The target was an ACB domain-containing protein from sordariomyceta.

Target sequence: MTAFEDAVKDSKKLTSKPSNDDLLELYGLYKVATGEDISKAENPGTFDLKGKAKKRAWQKIVDEGISQEQAQERYVKLVEEMKTKYGYDADKVPEAVGSS

Starting binder sequence: SLSSEFLLSLSHDEWIDYQLPLEGQEFYERMQRIFEIVVRGVINGEVTERVRELYRQLVEELPEEMREEMREELREKVRNQ

The predicted pose of the binder on its target:
């Protein structure tokens, strides 16, 4: 697994709720890091405030002109900062109970 | 926990949506539901008195800048039918 893939999993294991600004930056970086094309994204509807905020955050990262690889590196760095800021628990999600 | 398992099942987009409580979210979710009724009525040629009243409610309750955005979205949805 790549460092980016690990960071995506870790971002769901924070022990307190991140700020909206950090969540939106993480979203924008994710969209560029996965190679999604903002010119093909549908515009959010009139009443879709979350969709509008998310697209603005994505456009901000696109406007910076960074590569997909650079966005992945920044995503990893942001997640490491968020672990410190919000707390992190590697065991936050229960392991699957297996049977055989 | 069960909530942790739920969060792991979400895509990244869904996880971000789940975590973003935005000011006025309930109000705009209600406006979206009303708007969907209006759109369906117009598309189906069923512009009843109820549909007209719901449209007036949207116009009255929305900020002026959103009214034109809503009207353009309505025109687009009718065109793309």
């Amino acid at each position: 697994m790549t460092a980016f893939e690990d960071a995506v999993k870790d971002s769901k294991k924070l022990t307190s709720k991140p700020s909206n600004d950090d969540l939106l930056e993480l979203y924008g970086l994710y969209k560029v890091a996965t190679g999604e094309d903002i010119s093909k994204a549908e515009n959010p509807g009139t009443f879709d405030l979350k969709g509008k905020a998310k697209k603005r955050a994505w456009q901000k990262i696109v406007d910076e002109g960074i590569s997909q690889e650079q966005a992945q590196e920044r995503y990893v760095k942001l997640v490491e900062e968020m672990k410190t800021k919000y707390g992190y628990d590697a065991d936050k999600v229960p392991e699957a109970v297996g049977s055989s | 926990s069960l909530s942790s398992e739920f969060l792991l099942s979400l895509s990244h987009d869904e996880w971000i949506d789940y975590q973003l409580p935005l000011e006025g979210q309930e109000f705009y979710e209600r406006m979206q539901r009303i708007f969907e009724i209006v759109v369906r009525g117009v598309i189906n040629g069923e512009v009843t008195e109820r549909v007209r009243e719901l449209y007036r409610q949207l116009v009255e309750e929305l900020p002026e800048e959103m009214r034109e955005e809503m009207r353009e979205e309505l025109r687009e949805k009718v065109r793309n039918q």

All structures and binding effects described here were computed, and however plausible, none was measured.

## Variant 1: L8F

L8F was predicted to be tolerated relative to the starting design, which remained the reference. Leu8, in the binder's first helix, had only grazed target Lys12 and Val93. Phenylalanine lay against target Pro94 and made a backbone hydrogen bond to Lys12, but these new contacts brought no clear advantage.

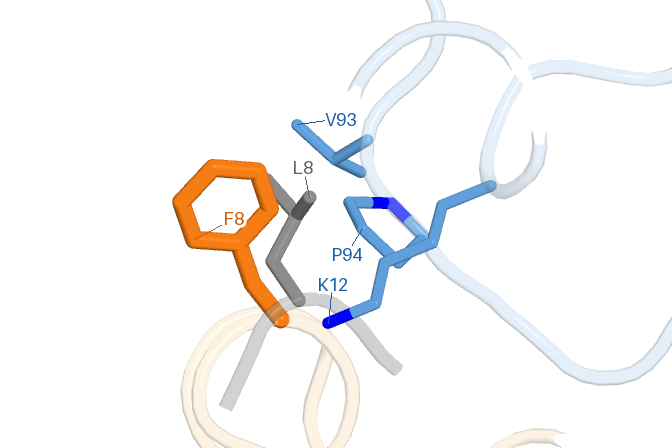
L8F is shown near Lys12, Val93 and Pro94, with the old side chain gray, the new one orange and target residues blue. Here and below, any dashes link polar atoms that lie close in one sampled model; the text goes by what most predictions agree on, which may be fewer bonds.

## Variant 2: M66L

With M66L, predicted affinity was essentially unchanged, and the reference kept methionine. Met66, in the binder's fifth helix, had rested against target Thr46 and Phe47. The shorter, branched leucine only brushed target Thr46 and Lys52, suggesting that close packing by this residue was dispensable.

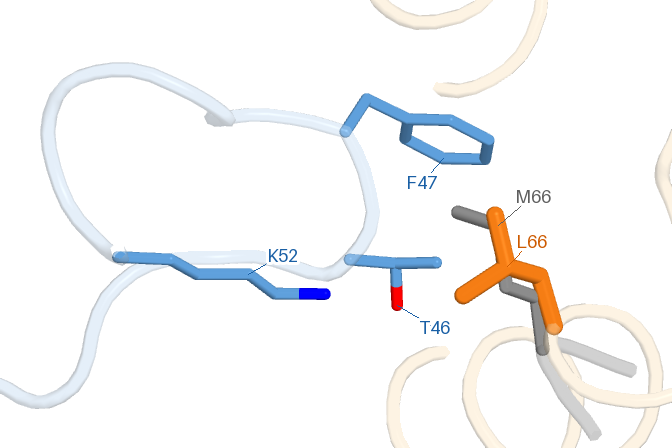
M66L is shown with target Thr46, Phe47 and Lys52.

## Variant 3: F35Y

F35Y left predicted binding about the same and was not retained. Both aromatic side chains, projecting from the binder's third helix, met target Phe47. Tyrosine preserved the ring, which probably mattered more here than the added hydroxyl.

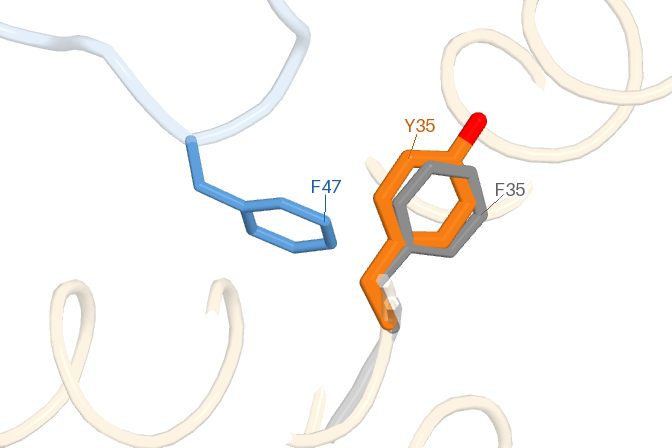
F35Y is shown beside target Phe47.

## Variant 4: L62F

The L62F variant was expected to bind about as well as the reference and did not replace it. Leucine and phenylalanine at this binder loop position both touched target Phe47. Elsewhere, binder Pro21 gained a backbone hydrogen bond to target Asn20. Neither that bond nor the larger hydrophobic side chain yielded an evident benefit.

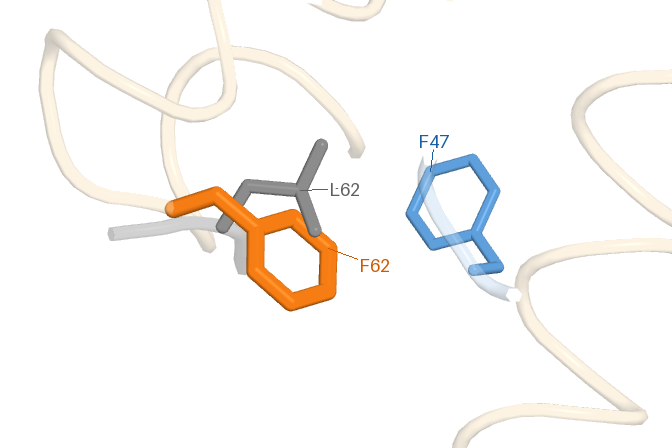
L62F is shown beside target Phe47, with the old binder laid onto the new pose.

## Variant 5: Q32K

Q32K was predicted to be tolerated, and the reference stood. Like glutamine, lysine reached from the binder's third helix to target Phe47, although binder Tyr28 and Met66 lost contact with that ring. Both side chains have a flexible carbon stem and a polar tip, which may have made them interchangeable.

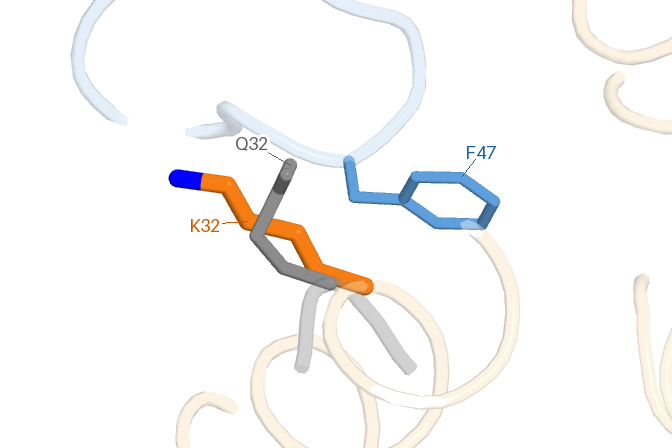
Q32K is shown beside target Phe47.

## Variant 6: Q19L

Predicted affinity held steady with Q19L, which was not carried forward. Gln19, in the binder's second helix, had contacted target Leu23 and formed a backbone hydrogen bond to target Lys17. Leucine preserved both interactions, while neighboring binder Leu20 lost its packing against target Lys50. Greater hydrophobicity alone was apparently not enough to help.

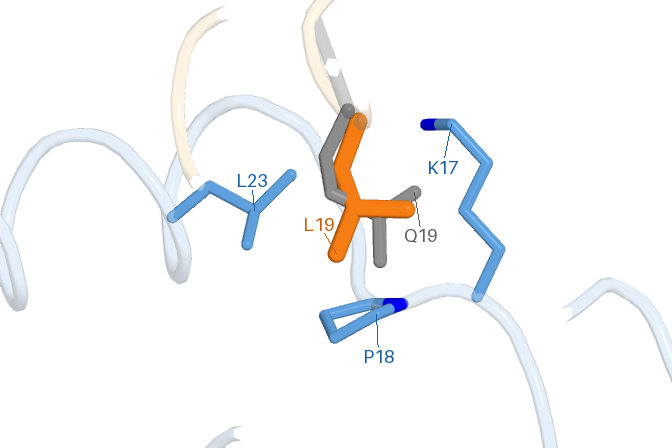
Q19L is shown with target Lys17, Pro18 and Leu23.

## Variant 7: Q32I

Q32I decreased predicted affinity and was set aside. Isoleucine still met target Phe47, while binder Tyr28 lost contact with it. That loss had also accompanied the tolerated lysine, so the contacts did not explain the difference. Possibly isoleucine, which branches close to the backbone, fitted less easily than a flexible chain.

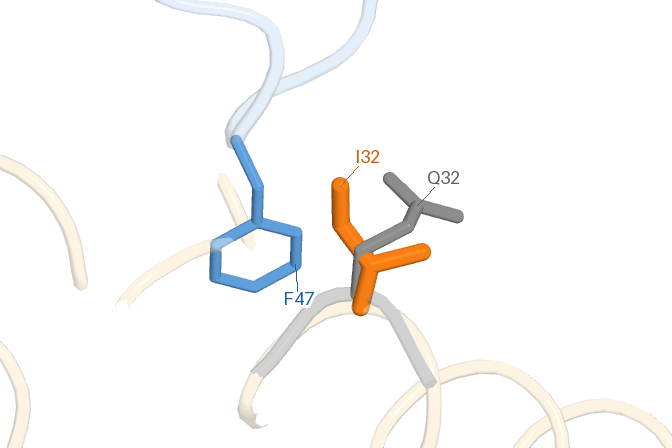
Q32I is shown beside target Phe47.

## Variant 8: E73Y

E73Y was predicted to be damaging, so the reference kept glutamate. From the binder's fifth helix, Glu73 had hydrogen-bonded to both the backbone and the side chain of target Thr46. Tyrosine made no stable contact with the target. The likely cost was the loss of a carboxylate, which can accept hydrogen bonds from amide and hydroxyl groups together.

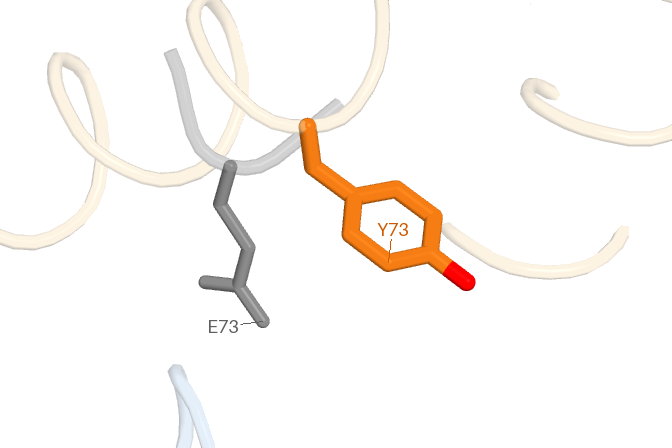
E73Y is shown with the old binder laid onto the new pose and no target residue close enough to be drawn.

## Variant 9: L8E

L8E made little difference to predicted binding and was not adopted. Glutamate, like leucine, only skimmed target Lys12 and Val93. Its negative charge formed no salt bridge with the lysine, consistent with a loosely engaged position at the edge of the interface.

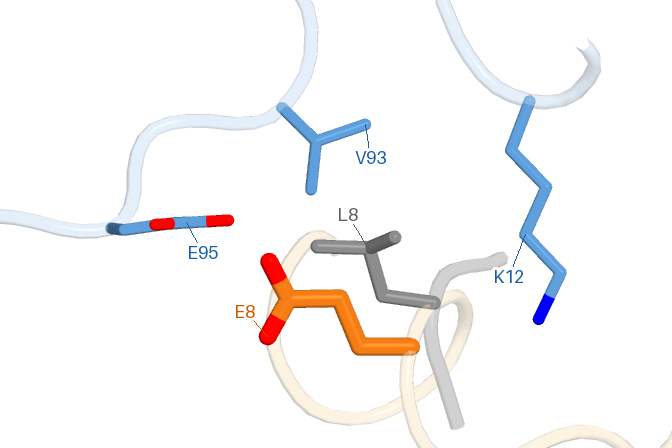
L8E is shown with target Lys12, Val93 and Glu95.

## Variant 10: E73H

The E73H variant was expected to be a weaker binder, and the reference was unchanged. Histidine kept a hydrogen bond to target Thr46 but lost the one to its backbone. Binder Met66 also disengaged from Thr46, and binder Met70 from target Phe47. Together with the tyrosine result, this suggested that glutamate's grip on the Thr46 backbone helped secure this target loop.

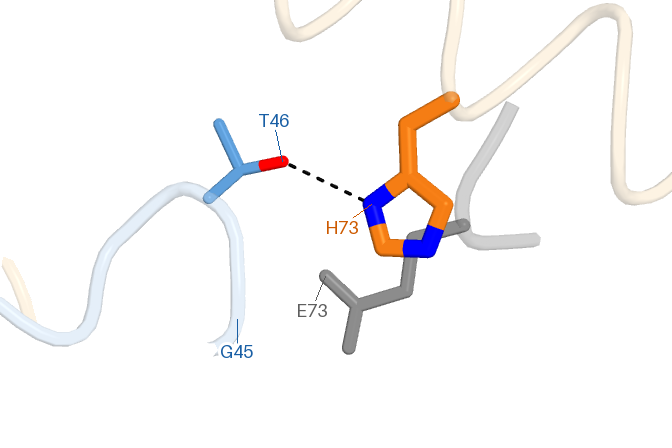
E73H is shown with target Gly45 and Thr46.

## Variant 11: Q19M

Q19M increased predicted affinity, and this variant became the reference. Methionine maintained the contact with target Leu23, but the backbone hydrogen bond to target Lys17 was lost, as was the packing of binder Leu20 against target Lys50. These changes did not account for the gain. Since leucine had been neutral, methionine's combination of nonpolar character and unbranched reach may have suited the surface around Leu23.

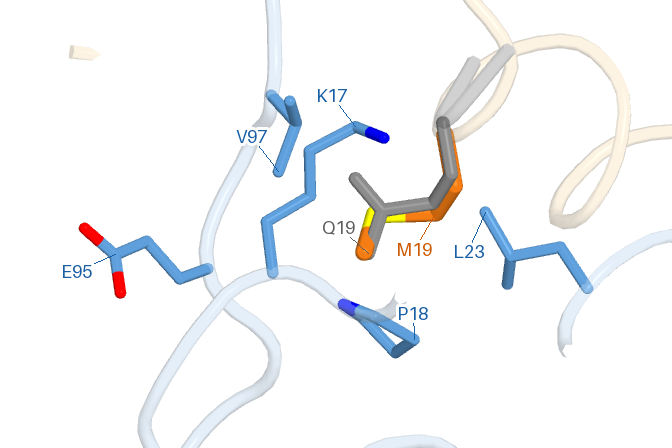
Q19M is shown with nearby target residues, including Lys17, Pro18 and Leu23.

## Variant 12: P21E

Adding P21E was predicted to be advantageous, making Q19M + P21E the reference. Pro21, in the loop after the binder's second helix, had lain against target Lys17. Glutamate kept that contact and added a backbone hydrogen bond to target Asn20. Elsewhere, binder Leu7 gained a backbone hydrogen bond to target Lys12, while binder Trp15 and Ile16 gained packing against target Leu26 and Lys54, respectively.

Removing proline frees a backbone amide and relaxes the chain, which may have let the adjoining helix settle more closely. Negative charge could also have suited the nearby target lysines, although Glu21 formed no salt bridge.

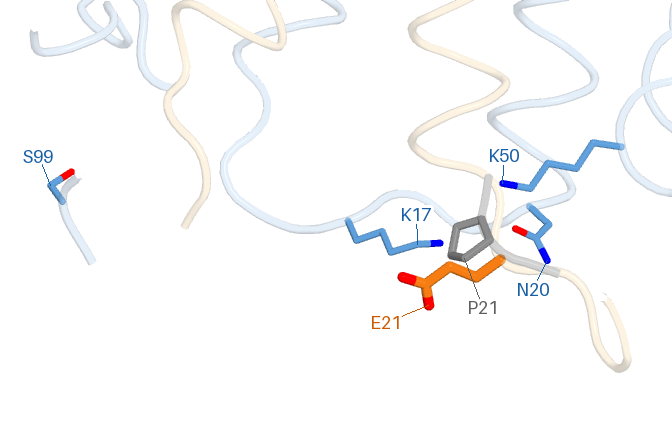
P21E is shown with nearby target residues, including Lys17, Asn20 and Lys50.

## Variant 13: L22Y

With L22Y, predicted binding matched that of the new reference, which kept leucine. In the same binder loop, Leu22 had touched target Asn20, Leu49 and Lys50. Tyrosine stayed against Lys50 but exchanged the other partners for target Ala53, apparently an even trade.

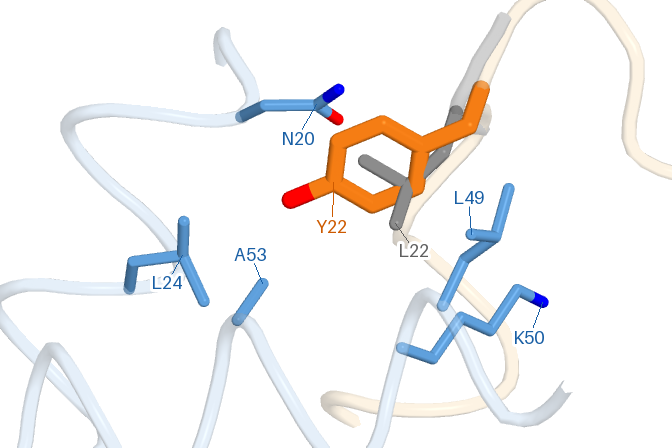
L22Y is shown with target Asn20, Leu24, Leu49, Lys50 and Ala53.

## Variant 14: L58M

L58M had no clear effect on predicted affinity and was not kept. From the binder's fourth helix, both leucine and methionine made only glancing contact with target Phe47. The position was probably too peripheral for so conservative a substitution to matter.

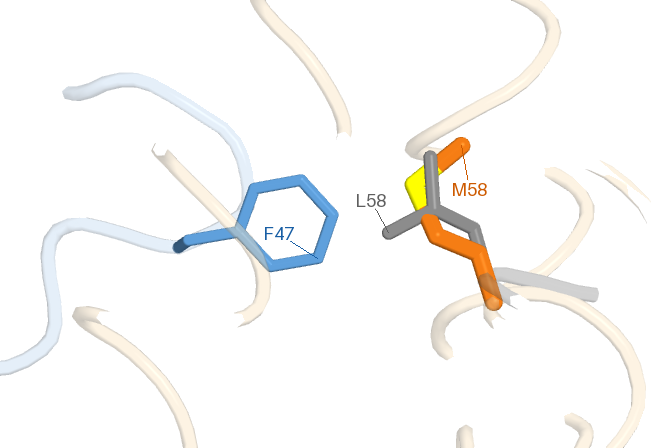
L58M is shown near target Phe47.

## Variant 15: L8A

L8A was predicted to be tolerated, leaving the reference in place. Binder Leu8 by now rested against target Lys12 and Pro94, whereas the small alanine just grazed Lys12. Binder Leu7 lost its backbone hydrogen bond to Lys12, and binder Trp15 lost contact with target Leu26. In exchange, Leu7 met target Glu95 and Ala96, and binder Tyr18 also reached Ala96. These contacts with the target's tail may have offset the losses.

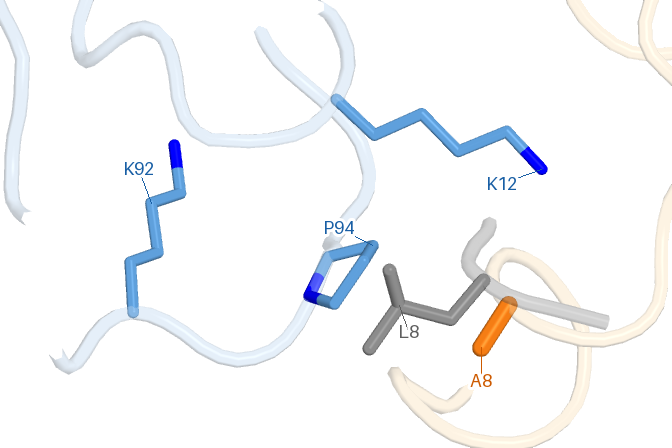
L8A is shown with target Lys12, Lys92 and Pro94.

## Variant 16: L8E

On the Q19M + P21E background, L8E again left predicted affinity about the same and was not retained. Glutamate gave up leucine's contacts with target Lys12 and Pro94 and lay against target Val93 instead. Binder position 8 had thus accepted aromatic, small and acidic side chains, suggesting that little depended on its identity.

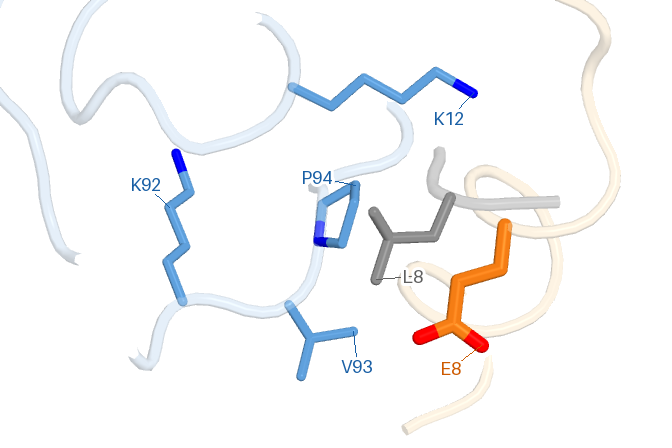
L8E is shown with target Lys12, Lys92, Val93 and Pro94.

## What the predictions favored

The best design carried Q19M + P21E and was expected to be a far stronger binder than the starting design. In its confidently predicted interface, the backbone hydrogen bond from binder position 19 to target Lys17 and the packing of binder Leu20 against target Lys50 were both restored.

Final binder sequence: SLSSEFLLSLSHDEWIDYMLELEGQEFYERMQRIFEIVVRGVINGEVTERVRELYRQLVEELPEEMREEMREELREKVRNQ

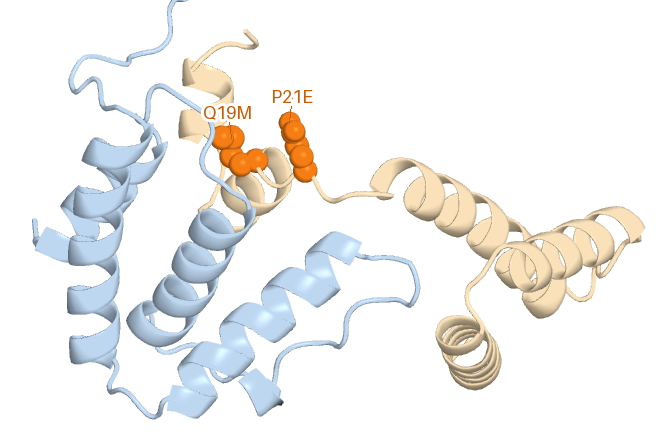
The final complex is shown with the target pale blue, the binder pale orange and the substituted side chains as orange spheres.

The predictions favored a binder that engaged two regions of the target. In the first, binder Trp15, Ile16, Met19 and Leu20 covered target Leu23 and its neighbors with nonpolar side chains. Binder His12 hydrogen-bonded to target Tyr75, and binder Asp13 and Asp17 formed salt bridges with target Lys54. Of these, only position 19 was varied, and flexible methionine was preferred there to glutamine or leucine. In the adjoining binder loop, glutamate was preferred to proline at position 21.

In the second region, binder Tyr28, Met31, Gln32, Phe35, Leu62 and Met70 surrounded target Phe47, while the carboxylate of binder Glu73 held target Thr46. Binder position 32 suited a flexible, polar-tipped side chain such as glutamine or lysine. The substitutions tried at binder positions 8, 22, 35, 58, 62 and 66 were tolerated without predicted gain. Those to avoid, according to the predictions, were branched isoleucine at position 32 and tyrosine or histidine in place of Glu73.